A surface of threonine-rich strands bordered by loops poses a mixed chemical problem: a binder must cover methyl groups and exposed leucines while accommodating the hydroxyls and backbone polar groups among them. The site studied here was such a surface on a fimbrial isopeptide formation D2 domain-containing protein from Bacillota.

Target sequence: MALINKLDNTASVTYGGNPINSNAVSTVLLLAPTLLKAVDKLTASIGDTLTYTVTVTNVGLNALTNLPFTDTIPAGATFVAGSFTVNGAAATPTVTSNTLTYTIPNIASLGTASIQFQVKVVGGTT

Starting 86-residue minibinder: SNLTDADEVIEFQMEARRQLLQKMLAEMDLSDPEDRREWEEIKQLFRRRFREFAEFAQAGGFPRRRSVDERLAEFERVIAEVEAAQ

Predicted structure:
Amino acid sequence: MALINKLDNTASVTYGGNPINSNAVSTVLLLAPTLLKAVDKLTASIGDTLTYTVTVTNVGLNALTNLPFTDTIPAGATFVAGSFTVNGAAATPTVTSNTLTYTIPNIASLGTASIQFQVKVVGGTT
Amino acid sequence: SNLTDADEVIEFQMEARRQLLQKMLAEMDLSDPEDRREWEEIKQLFRRRFREFAEFAQAGGFPRRRSVDERLAEFERVIAEVEAAQ
């Protein structure tokens, strides 16, 4: 799929069989960063630790600053305190109702932030 | 195509980088030695950032059909295609 970073729009009318065109106007599209998410294990027992990795990649020439990140932990697992890292460095997310939130301060032009955290499988209470 | 979600994201990132290189090169005059040197620096930056992205994707265990080295070879072709269209 071709990327579109600009929308160009021109209108026309037909008069006497001839098209008459307007000026073009342009709207710049802000390209969203891309996300990839993985887990280290596809099967697990109660008591196992799962490691999630989320890769956030900027597609623009400008740095992204103060980018909100959110991850809702699935039922049956609990966040492992102290396990959250951004590019290998410890960071502290806000944990509210099984949801992690964190503001990524900076992702350089074309850069990537790698977020990792762990959860512990606590089992099948519904 | 039959690409996985991870392959689709990688190809999206590669295409975005192609378009940025095209835009930057269009503003340069490679007959000027300073612009040639700047263009070489831009290509090195783009190679470094793409390698970092591909390596993070590999380390994260995302399903992929191609190795980091294969993706880097694809990106070298992207750079060459941008230069050829000049």

All structures and outcomes below were computed, and none was measured. Each trial was compared with the parent sequence, meaning the best design up to that point. The binder faced the target with two helices and a loop, and replacement positions always refer to the binder.

Trial 1 combined A to G at position 6 with F to Y at position 46. A6, in helix 1, grazed target L36, and F46, in helix 2, rested on target L110. The variant was inferior by the score and could not be placed reliably on the target. Glycine may have loosened the helix, or the added hydroxyl may have suited a leucine surface poorly.

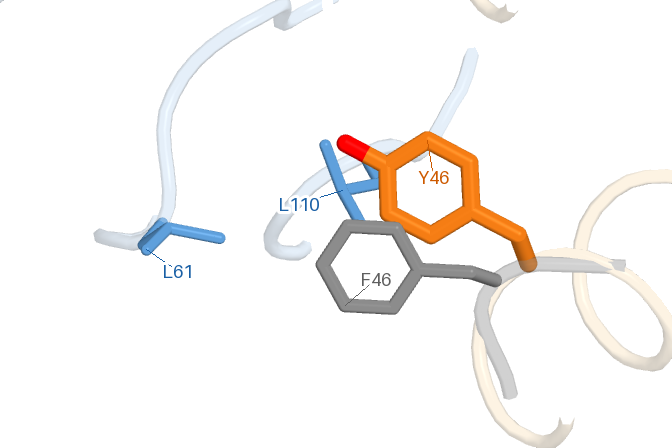
F to Y at position 46, with the old side chain in gray, the new one in orange, and target L61 and L110 in blue. In every panel, a dashed line is a polar contact in that particular model; the text goes by what most predictions agree on, which may be fewer bonds.

Trial 2 made A to S at position 16, a helix 1 site that brushed target V59, and F to L at position 46, over target L110. The pair was predicted to be damaging, and the binding mode was uncertain. Leucine kept the hydrophobic character, so ring shape may have mattered, although serine could also have been responsible.

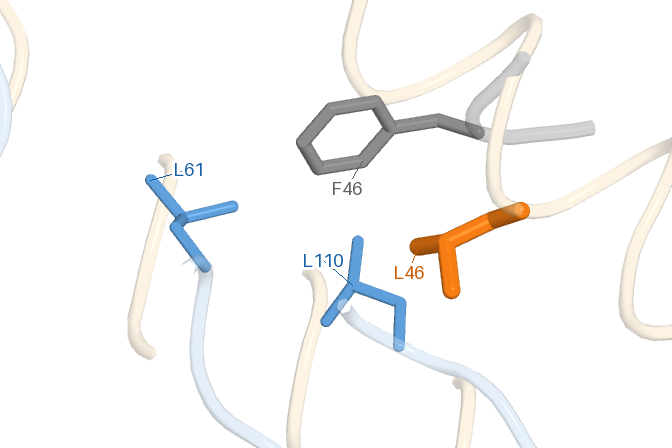
F to L at position 46, beside target L61 and L110.

Trial 3 introduced R to M at position 17 and F to H at position 56. In helix 1, R17 lay against target L110 and hydrogen-bonded to its backbone; in helix 2, F56 covered target T112 and S114. The result was inferior by the score, with no dependable placement. Methionine cannot donate that hydrogen bond, and histidine offers less nonpolar surface, so either could have contributed.

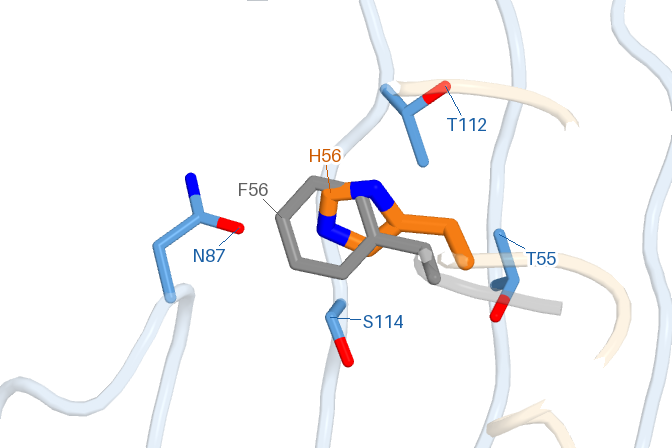
F to H at position 56, overlaid on the parent pose near target T55, N87, T112 and S114.

Trial 4 changed Q to L at position 13 and A to N at position 16, both in helix 1. Q13 touched target T34, T57 and V59, with hydrogen bonds to T34 and the T57 backbone, while A16 only skimmed target V59. The pair was predicted to be advantageous and entered the parent sequence. L13 lay against target T57, and N16 met target V59 and hydrogen-bonded to its backbone. Binder V9 and F12 lost contact with target T34, as did binder F53 with target T57. The new backbone bond and leucine's helix preference may together have outweighed the lost interactions.

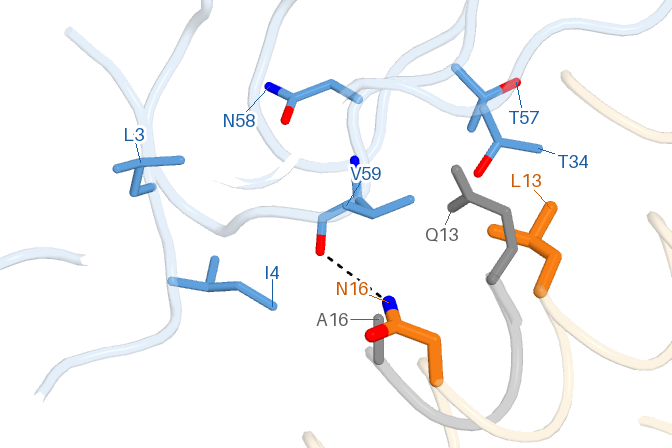
Q to L at position 13 and A to N at position 16, with target L3, T34, T57 and V59.

Trial 5 altered the binder loop, with F to H at position 62 and R to L at position 64. F62 sat on target L36, A38 and T55, whereas R64 had no persistent partner. The variant was inferior by the score, and its position on the target was unresolved. A more polar ring or the loss of a surface charge might have been the cause.

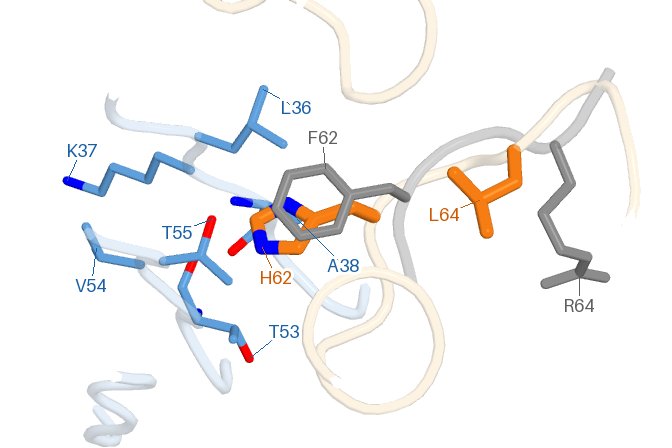
F to H at position 62 and R to L at position 64, overlaid on the parent pose near target L36, K37, A38, T53 and T55.

Trial 6 paired I to A at position 10 with A to V at position 57. I10, in helix 1, made no lasting target contact, and A57, in helix 2, just reached target T55. The variant was superior by the score and became the parent sequence. A10 stayed off the target and V57 only brushed target L36, but binder F12 regained target T34 and binder F62 gained target T53. The benefit was probably indirect, perhaps through altered seating of the helices.

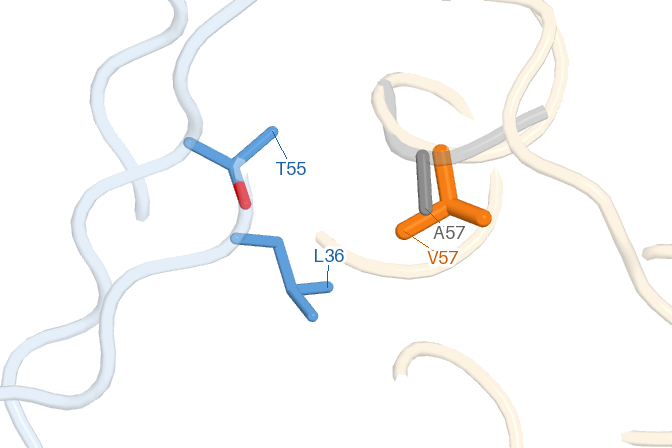
A to V at position 57, near target L36 and T55.

Trial 7 made D to Y at position 5 and F to V at position 62. D5, early in helix 1, grazed target L36, while F62 spanned target L36, K37, A38, T53 and T55. The replacements were predicted to be severely damaging, and no reliable complex emerged. Valine was plausibly too short to bridge the neighboring strands, though the tyrosine's effect was not isolated.

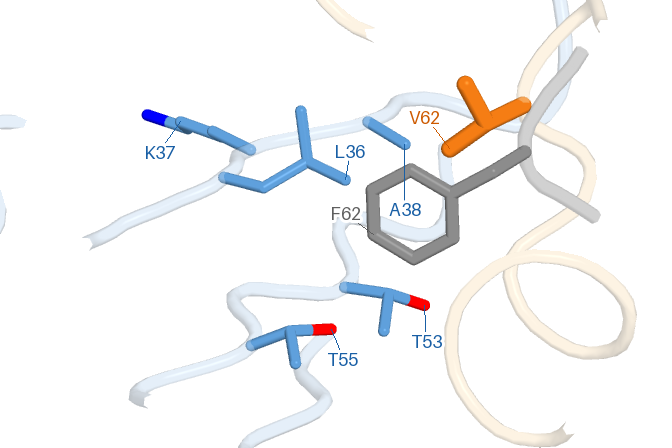
F to V at position 62, with target L36, K37, A38, T53 and T55.

Trial 8 introduced F to M at position 12 and R to M at position 49. F12, in helix 1, contacted target T34; R49, in helix 2, lay along target L110 and hydrogen-bonded to the backbone of target S109. The variant was far inferior by the score and lacked a well-defined pose. Removing an aromatic face, a hydrogen-bond donor or both could have accounted for this.

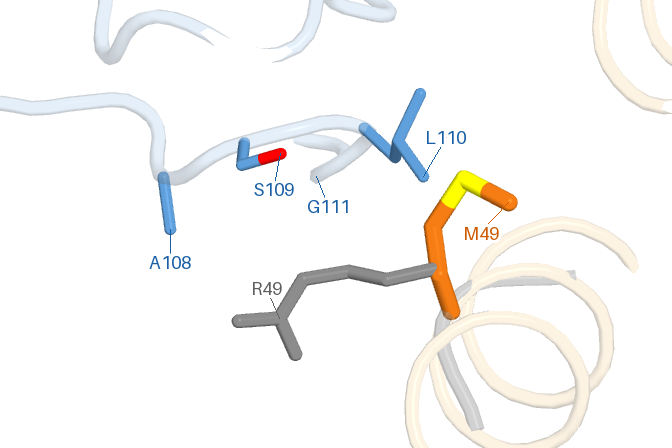
R to M at position 49, overlaid on the parent pose beside target A108, S109, L110 and G111.

Trial 9 combined M to W at position 24 with F to T at position 53. M24, in helix 1, lightly touched target L61, and F53, in helix 2, leaned on target L36. This pair was predicted to be strongly damaging. W24 did pack against target L61, and T53 contacted and hydrogen-bonded to target T112, but no longer reached target L36. The new contacts apparently failed to repay the lost aromatic bulk, or tryptophan carried a cost of its own.

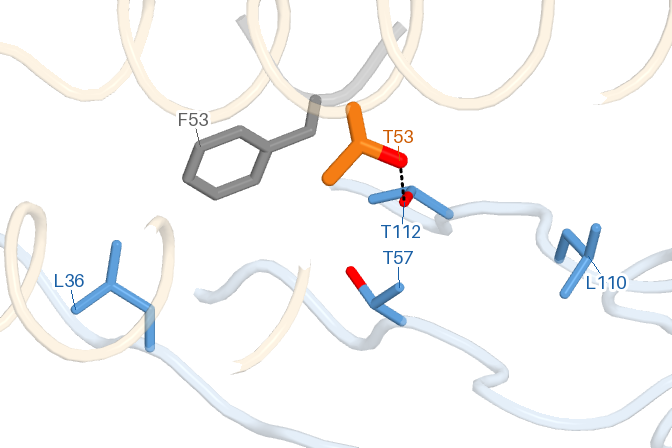
F to T at position 53, among target L36, T57, L110 and T112.

Trial 10 made F to Q at position 56 and F to Q at position 62. F56 covered target N87, T112 and S114, and F62 occupied the strand patch around target A38. The variant was inferior by the score. The binder shifted: Q56 retained target T112 and S114, hydrogen-bonding to the latter, while Q62 moved to target D40. Binder F46 lost target L61, and binder F53 lost target L36. The added polar bond seemingly did not compensate for the reduced nonpolar packing.

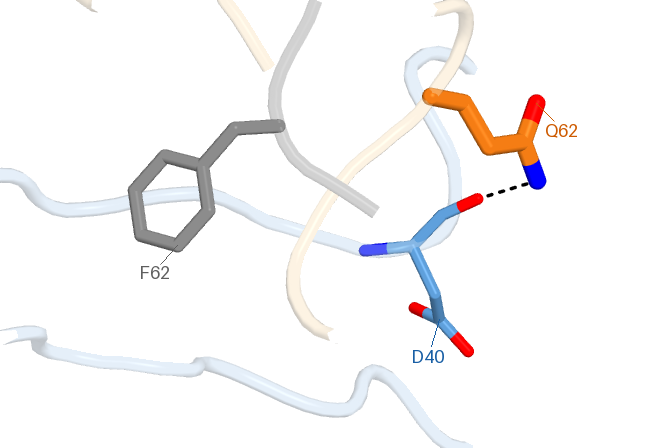
F to Q at position 62 near target D40, with the old binder overlaid on the new pose.

Trial 11 changed V to M at position 9 and M to R at position 24. V9, in helix 1, nestled against target T34 and L36, and M24 skimmed target L61. The outcome was far inferior by the score, with no trustworthy placement. Methionine may have crowded a site suited to valine, or arginine may have brought charge too near a leucine.

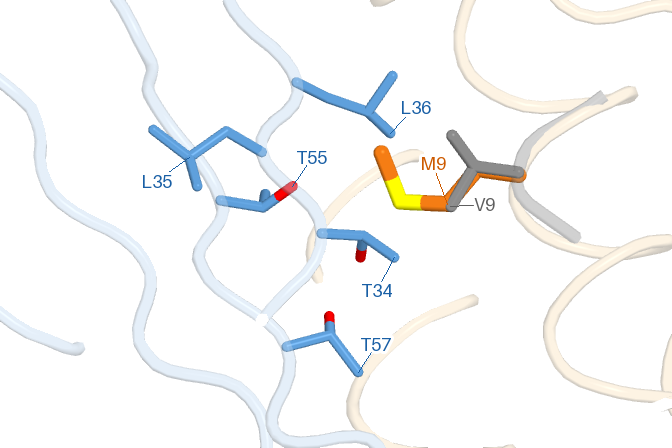
V to M at position 9, overlaid on the parent pose with target T34, L35, L36, T55 and T57.

Trial 12 paired R to K at position 49 with F to I at position 62. R49 engaged target S109 and L110, while F62 lay across the strands bearing target L36 and T55. The pair was predicted to be severely damaging, and the binding geometry was uncertain. Charge and hydrophobicity were conserved, which suggested that the guanidinium group, the flat ring or both were important.

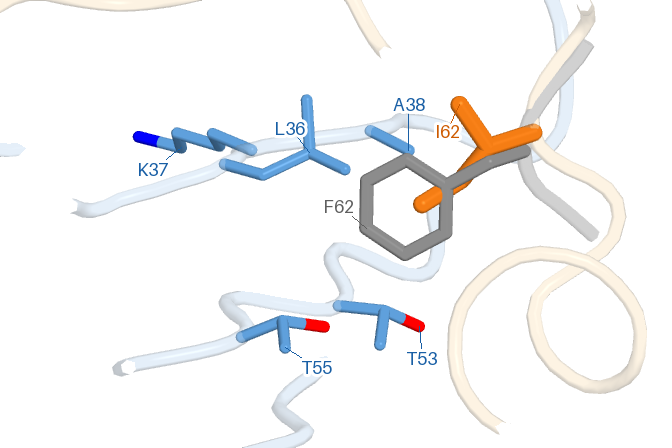
F to I at position 62, with target L36, K37, A38, T53 and T55.

Trial 13 introduced F to R at position 46 and R to E at position 49. F46 bridged target L61 and L110, and R49 bonded to the backbone of target S109. The variant was far inferior by the score and had no settled pose. Likely causes were a charge placed against leucines and an acid unable to donate the backbone hydrogen bond.

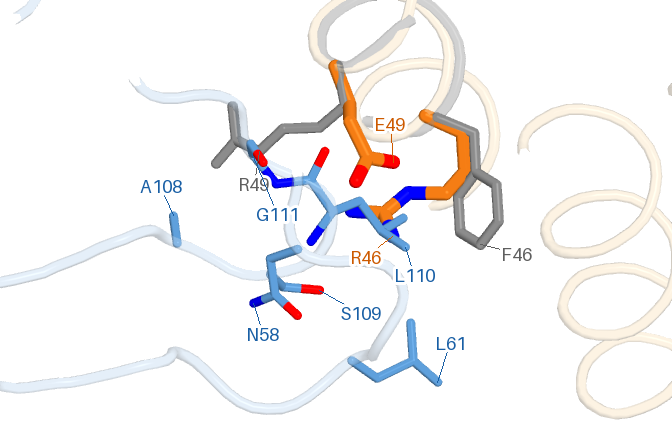
F to R at position 46 and R to E at position 49, overlaid on the parent pose near target L61, S109 and L110.

Trial 14 made N to R at position 16 and F to H at position 62. N16 bonded to the backbone of target V59, and F62 covered its strand patch. The pair was predicted to be tolerated, ranking about level with the parent sequence, which was retained. R16 only grazed target N5, L31 and V59, whereas H62 packed against target L36, K37, A38 and T55 and hydrogen-bonded to T55. Binder L13 gained target V59, and binder F53 traded target L36 for T57. A flat polar ring therefore seemed workable here, so trial 5 may have reflected its other replacement or its earlier background.

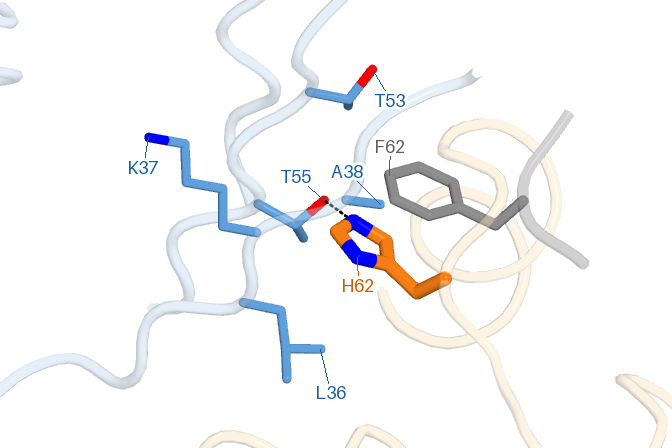
F to H at position 62, with target L36, K37, A38, T53 and T55.

Trial 15 combined D to F at position 5 with R to F at position 17. D5 brushed target L36, and R17 hydrogen-bonded to the backbone of target L110. The replacements were predicted to be strongly damaging, leaving no credible pose. Loss of the arginine's bond was a plausible cause shared with trial 3, as was an aromatic at position 5 with trial 7.

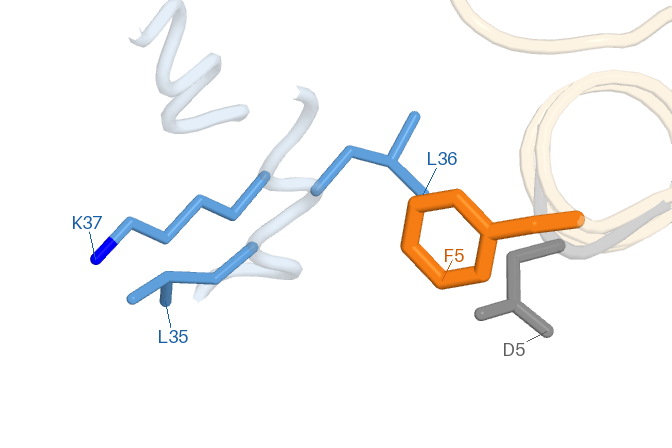
D to F at position 5, overlaid on the parent pose near target L35, L36 and K37.

Trial 16 changed D to P at position 5 and A to L at position 54. D5 grazed target L36, and A54, in helix 2, had no regular target partner. The variant was superior by the score, and both replacements were kept. P5 still only grazed target L36 and L54 made no steady contact, so their contacts did not explain the gain. Proline near the helix start or leucine within a helix may have stabilized the binder itself.

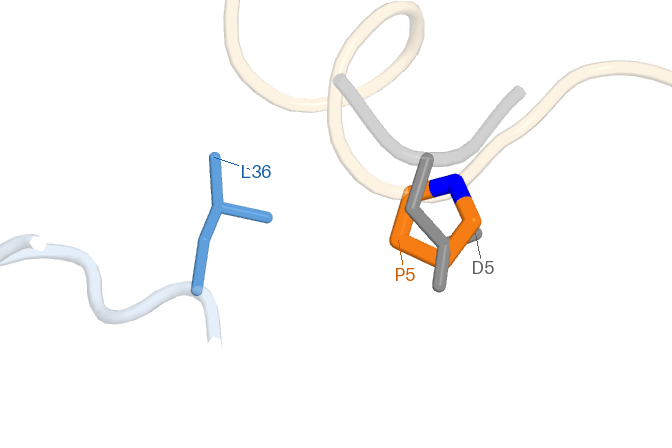
D to P at position 5, beside target L36.

The best design carried the replacements from trials 4, 6 and 16. It was far superior to the start by the score, and its interface was predicted with confidence.

Final sequence: SNLTPADEVAEFLMENRRQLLQKMLAEMDLSDPEDRREWEEIKQLFRRRFREFLEFVQAGGFPRRRSVDERLAEFERVIAEVEAAQ

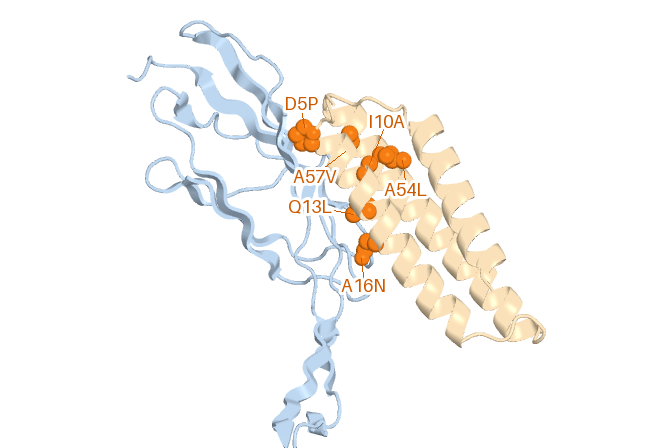
The final complex, with the target in pale blue, the binder in pale orange and side chains that differ from the start as orange spheres.

Overall, the predictions favored nonpolar cover for the target's strands and hydrogen bonds to its loop backbones, although paired replacements left individual contributions unresolved. On the strands, they favored a flat ring at binder position 62, phenylalanines at 12, 53 and 56, a compact valine at 9 and leucine at 13. At the loops, they favored binder F46 against target L61 and L110, with binder L20 and M24 also covering target L61, and arginines at 17 and 49 bonding to the backbones of target L110 and S109. Binder N16 bonded to the backbone of target V59, though it proved exchangeable in one pairing, and joined binder F12, E15 and Q19 around target L3. The predictions disfavored variants that put aliphatic or amide side chains at 62, replaced either arginine or F46, exchanged F53 or F56 for polar residues, or placed an aromatic at 5.